# A nanobody against a PqqD family chaperone, one side chain at a time

Our target was the HPr-rel-A system PqqD family peptide chaperone from Hydrogenophaga: MTLAPGDPFAWVCRRTQALYLRRWPDGGVVYDAADGSLSAISPVAAELIERLLDGRPADAESLARHLLQAPPEAEDVEGVRQHLAQFEHMGFIERVSA

Our starting binder was a nanobody of 121 residues: EVQLVESGGGLVQPGGSLTLSCAASGFTFRRYDMAWYRQAPGKKRELVAGIYIIGFTNYADSVKGRFTISRDNAKNSVYLQMNSLRAEDTAVYYCAARNLFRFFYPPPDYWGQGTLVTVSS

Computed backbone of the complex, before any changes:
Amino acid sequence: MTLAPGDPFAWVCRRTQALYLRRWPDGGVVYDAADGSLSAISPVAAELIERLLDGRPADAESLARHLLQAPPEAEDVEGVRQHLAQFEHMGFIERVSA
Amino acid sequence: EVQLVESGGGLVQPGGSLTLSCAASGFTFRRYDMAWYRQAPGKKRELVAGIYIIGFTNYADSVKGRFTISRDNAKNSVYLQMNSLRAEDTAVYYCAARNLFRFFYPPPDYWGQGTLVTVSS
Repeated sequence: MTLAPGDPFAWVCRRTQALYLRRWPDGGVVYDAADGSLSAISPVAAELIERLLDGRPADAESLARHLLQAPPEAEDVEGVRQHLAQFEHMGFIERVSA
Repeated sequence: EVQLVESGGGLVQPGGSLTLSCAASGFTFRRYDMAWYRQAPGKKRELVAGIYIIGFTNYADSVKGRFTISRDNAKNSVYLQMNSLRAEDTAVYYCAARNLFRFFYPPPDYWGQGTLVTVSS
């Protein structure tokens, strides 16, 4: 069985009414109303989840471009993808076909 | 080996100006958030200014309007321009770096050894 190469996924937050982000310049905290948890996150992670809290899907390359305000390199995209994987693990976002 | 080397500290009169420099090596500089922290005698280390890859800078309230952080990715360097210096700005100033890929908010990955700034008459 052969899978398609690359990473064709976008990510979406379907929990925009349950997750609350509070930001300051050097980071943020996400409150998850479902379990009462608070997660302190980096400035990059805060920017990413804030972007996704509008409920619109985005892929890793476009998010990296947003963060850098410039064309991203492969390492930048991979770093963003790692952040997205962590958010997915925490149940904040989910993958969808791009 | 990662190195952050601060320079430019010294003795300066109140109201004066000073520029701190931090030369970085041993990592891909443009992929790190950079910051200046300071520690005065008997006090905890505090953030002074940060310059973040996501397009913004931040400053401690006590230095806003007087200090400016900048970076030069071609020279692997970060700078702190300090104007209108006050006695309370006397401290050891540390350059610090945090990898862009850190998800949770941790302490910086790397610290310099510090440069002393003394503001006195």

Let's begin with the site. On the target, a strand carrying A40 and I41 led through S42 into a helix bearing P43, V44 and A45. Nearby lay more helical surface, including L67 and the stretch from D76 to M90, and a loop holding P25 and D26. Numbering runs sequentially along each chain, without an antibody scheme.

Each variant put one mutation into the best design so far, which I'll call the parent. All the structures and binding changes here were computed, not measured.

## The target's helices and their acidic edge

We start in the binder's CDR3 with L100I, where the leucine only grazed target H83. This mutation was predicted to benefit binding, and the variant became the parent. The isoleucine rested against target V44, while binder F101 gained contact with target V44 and H83, and binder Y52 with target P25. Branching closer to the backbone may have helped seat both this residue and its neighbour.

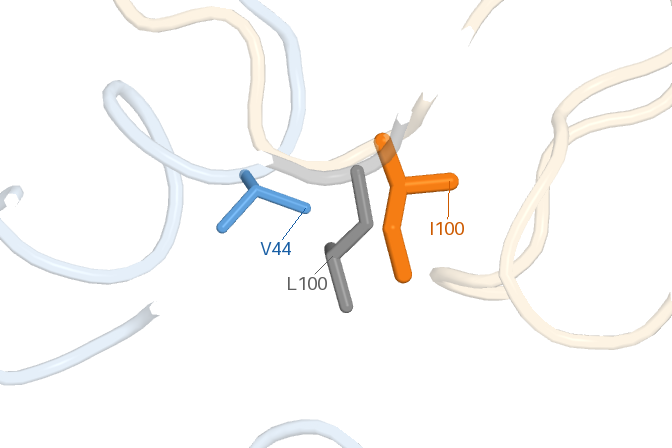
L100I beside target V44, with the old side chain in gray, the new one in orange and the target's residues in blue. These views use one predicted model apiece and draw its polar contacts as dashes; the discussion ignores those that don't recur across predictions.

In CDR1, R31S replaced an arginine that formed salt bridges with target E73, E75 and D76. The prediction placed it below the parent. Serine made no lasting contact, presumably because it had neither the reach nor the positive charge for this acidic patch.

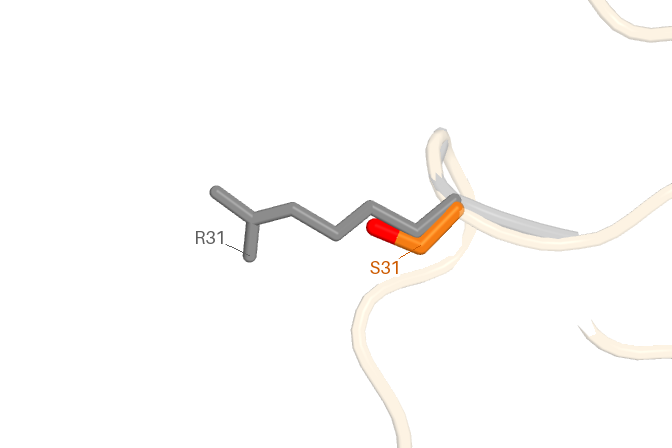
R31S, with the old binder laid onto the new pose and no target residue near enough to draw.

Back in CDR3, F103Y added a hydroxyl to a ring that lay against target I41, A45, H83, Q86, F87 and M90. The swap left a far weaker predicted binder. Tyrosine kept a backbone hydrogen bond with target S42, but packed against only H83 and Q86. This largely nonpolar pocket probably had no room or partner for a hydroxyl.

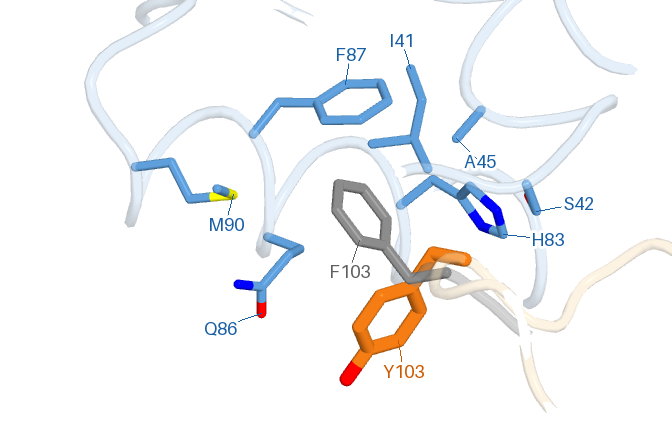
F103Y among target I41, S42, A45, H83, Q86, F87 and M90.

I100K put a charge where the binder's isoleucine had met target V44. With it, modelled binding was greatly weakened. Lysine formed a salt bridge with target D76, but the V44 contact went, binder R31 lost its own bridge to D76, and CDR2 contacts shifted. Notice that the new salt bridge seems to have displaced an existing one while also costing nonpolar packing.

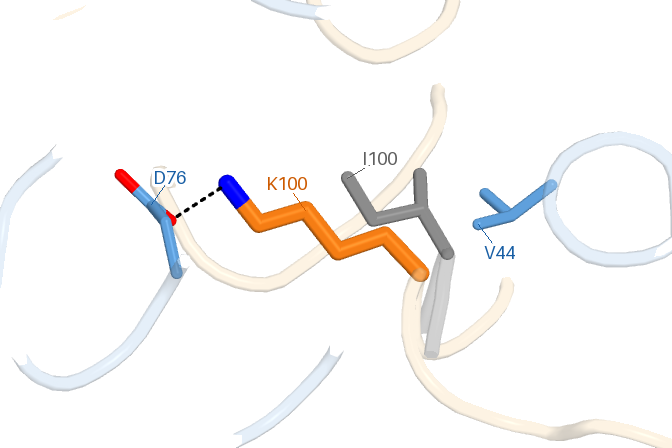
I100K with target V44 and D76.

## The central strand and the surfaces on either side

Y105T changed a CDR3 tyrosine that packed on target D26 and A40, hydrogen bonding to D26 and, backbone to backbone, to A40. The mutation was predicted to be neutral, and the parent stayed. Threonine bonded to the backbone of target I41 instead, perhaps offsetting those losses, while binder F104 lost touch with target Q86.

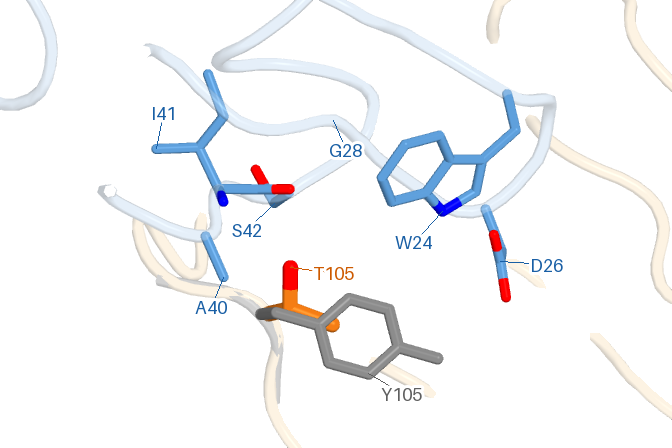
Y105T near target D26, A40, I41 and S42.

F101Q exchanged a CDR3 ring lying on target V44, D76, G79 and H83 for a polar amide. In predicted binding, it ranked below the parent. Glutamine found no steady partner, which suggests that this helical surface preferred a broad, nonpolar face.

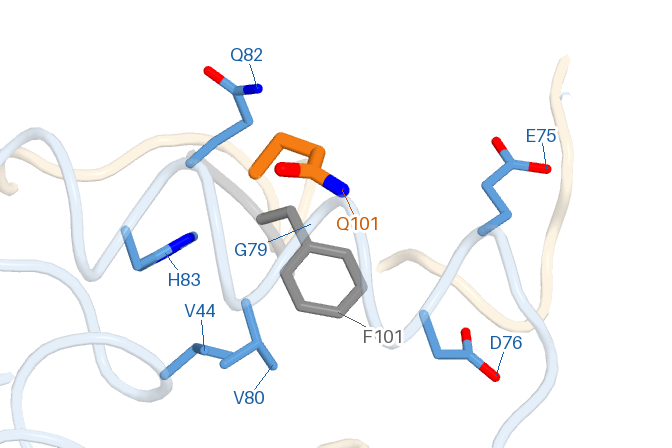
F101Q with nearby target residues, including V44, D76, G79 and H83.

Y105I returned to the binder's tyrosine beside target D26 and A40, this time with a nonpolar replacement. The result was expected to bind about as well as the parent, and was not kept. Isoleucine leaned on target I41, and binder F104 again left target Q86. One modest set of contacts had apparently been traded for another.

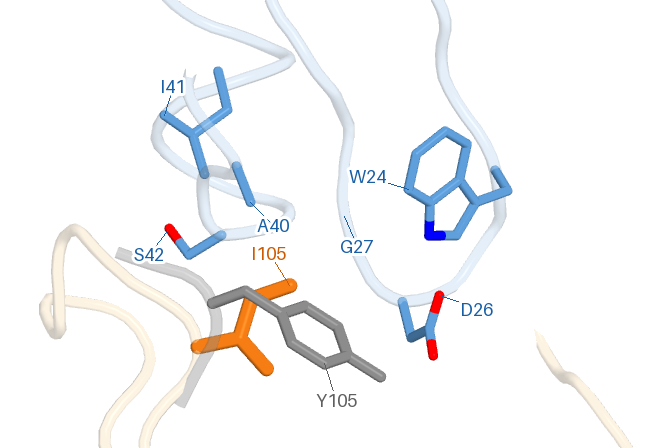
Y105I alongside target D26, A40, I41 and S42.

R31N put a neutral amide in place of the CDR1 arginine that bridged to target E73, E75 and D76. When it was introduced, predicted binding fell. Asparagine held no stable contact, and CDR2 shifted, with binder Y52 leaving target P25 and D26. Taken with serine, this suggests that polarity could not stand in for a long, positive side chain.

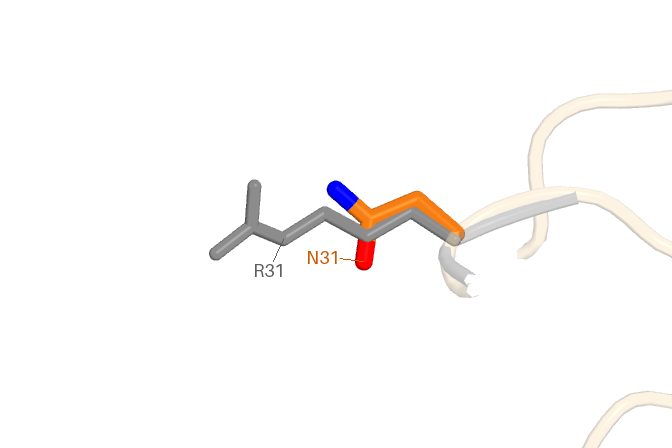
R31N, with the old binder superimposed on the new pose and no target residue within drawing distance.

Y105L placed leucine where the binder's tyrosine touched target D26 and A40. The computed effect was neutral, so the parent was unchanged. Leucine merely brushed target D26 and the stretch from A40 to P43. With threonine, isoleucine and leucine all tolerated, the tyrosine's contacts probably contributed less than their appearance suggested.

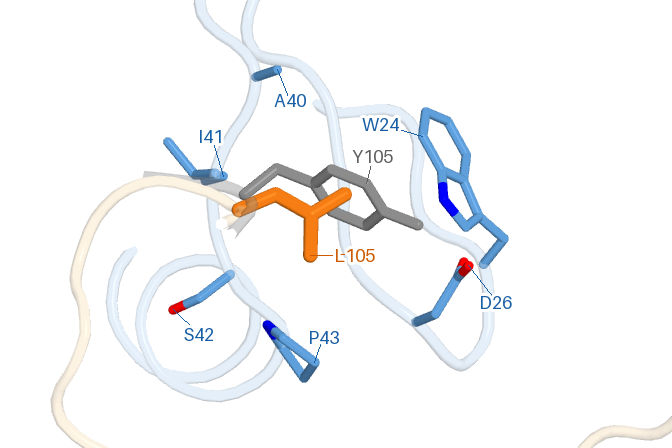
Y105L with target W24, D26, A40, I41, S42 and P43.

## Around the target's S42, P43 and V44

I100P put proline into CDR3 where isoleucine packed on target V44. The calculation placed this variant far below the parent. It yielded no reliable pose, so I can't describe new contacts. Proline restricts the backbone and lacks an amide hydrogen, and it may have distorted the loop.

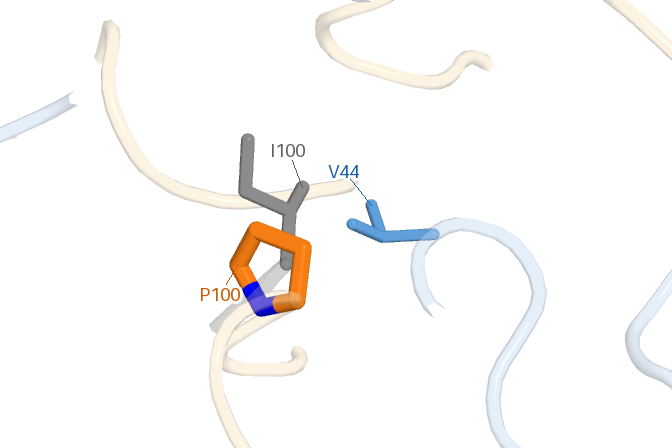
I100P with target V44.

In CDR2, Y52M replaced a ring that rested on target P25 and D26. Swapping in methionine gave a weaker predicted binder. The new side chain met target P43 instead, and binder I54 picked up target L67. Aromatic rings often stack well on proline, and a flexible chain may have been a poorer match for the P25 loop.

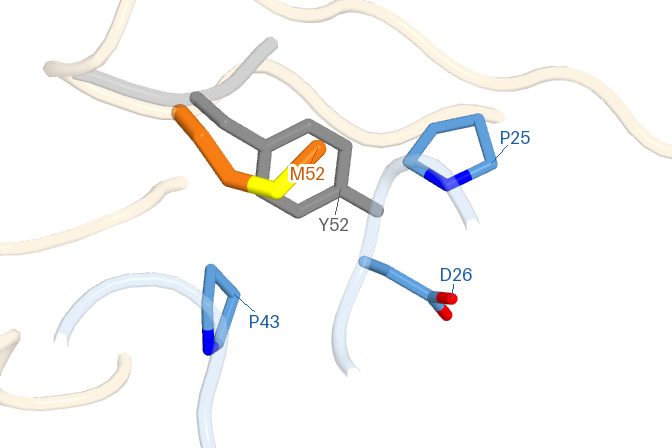
Y52M with target P25, D26 and P43.

R102H altered a CDR3 residue whose contact was a hydrogen bond from its backbone to target S42. Modelled binding was essentially unchanged, and the parent remained. Histidine made the same bond, which is what you might expect when the main chain does the work.

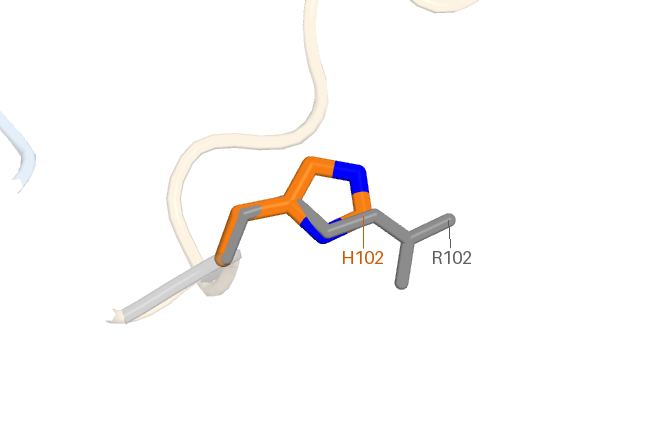
R102H, with no target residue close enough to be drawn.

## Along the binder's CDR3

F101W enlarged the binder's ring that lay on target V44, D76, G79 and H83. It was predicted to help binding, and it joined L100I in a new parent. Tryptophan kept those contacts and also reached target L67 and V80. Glycine has no side chain, so G79 plausibly left a hollow that the larger ring filled more completely.

There was some give and take in CDR1. Binder R31 gained packing on target L68 but lost its bridge to E73 and its packing on E75, and binder R30 lost a bridge to target D76.

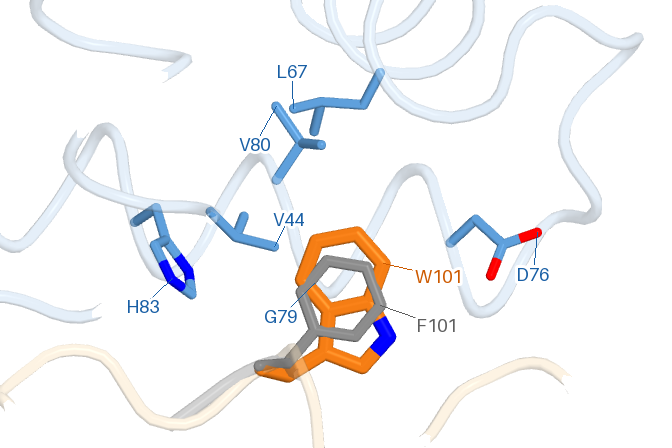
F101W among target V44, L67, D76, G79, V80 and H83.

R98S shortened a binder arginine that packed on target P43 and hydrogen bonded to the backbone of target D26. The prediction put it level with the parent, and it was not carried forward. Serine had no persistent contact, so the arginine's interactions seem to have brought little net benefit.

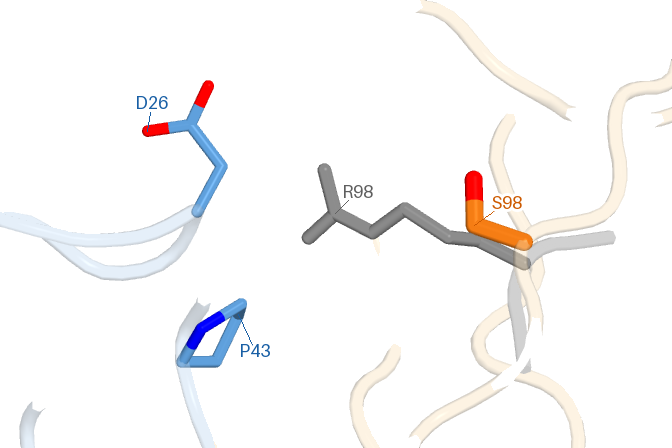
R98S with target D26 and P43.

W101H put a smaller, more polar ring where the binder's tryptophan spanned target V44, L67, D76, G79, V80 and H83. That exchange left a much weaker predicted binder. Histidine retained only G79, and a new salt bridge from binder R31 to target E75 did not make up the difference. Aromatic character alone was apparently insufficient, since the results at this position fit a need for a large, nonpolar surface.

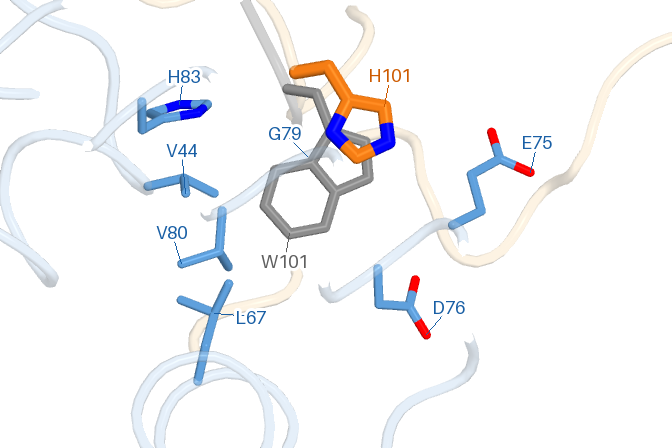
W101H with target V44, L67, E75, D76, G79, V80 and H83.

P106S changed the first of three consecutive binder prolines, a residue with no steady hold on the target. With serine there, predicted binding improved, and the mutation was kept. Serine made no steady contact either, and binder F104 lost its packing on target Q86. The contacts don't explain this gain, though a less constrained backbone is one possibility.

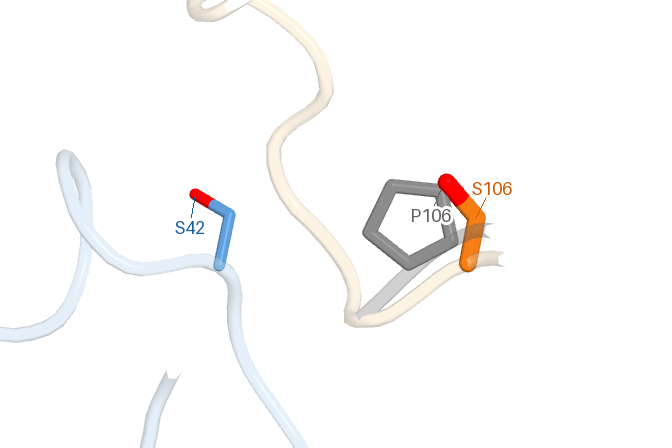
P106S near target S42.

## The interface as a whole

The best design carried L100I, F101W and P106S, and was predicted, with a confidently modelled interface, to bind far better than the start.

Here is its sequence: EVQLVESGGGLVQPGGSLTLSCAASGFTFRRYDMAWYRQAPGKKRELVAGIYIIGFTNYADSVKGRFTISRDNAKNSVYLQMNSLRAEDTAVYYCAARNIWRFFYSPPDYWGQGTLVTVSS

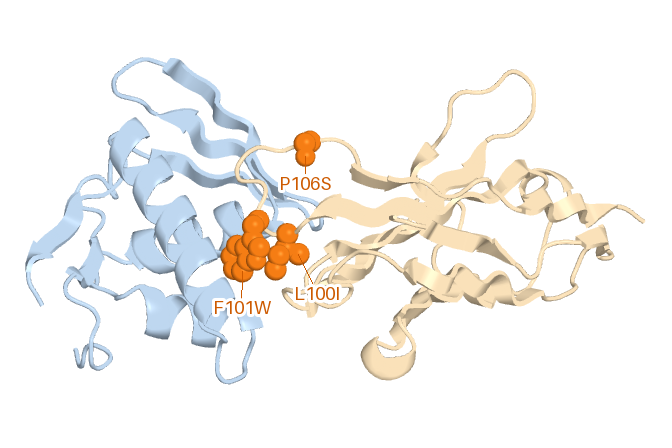
The whole final complex, with the target in pale blue, the binder in pale orange and the side chains that differ from the start as orange spheres.

So what did this target want from a binder? The predictions favored a nonpolar core in CDR3: isoleucine at 100 against target V44, tryptophan at 101 across the surface around target G79, and phenylalanine at 103 in the pocket lined by target I41, A45, F87 and M90. Beside that core, the backbone of binder residues 102 and 103 bonded to target S42. On the flanks, the predictions favored arginine at binder position 31 for the acidic patch around target D76, and tyrosine at 52 against the target's P25 loop.

Binder positions 98, 102 and 105 tolerated the replacements tried, and serine was preferred to proline at 106. The predictions argued against shorter, neutral residues at 31 and methionine at 52. Above all, they favored keeping the core free of lysine or proline at 100, smaller polar side chains at 101, and even one added hydroxyl at 103.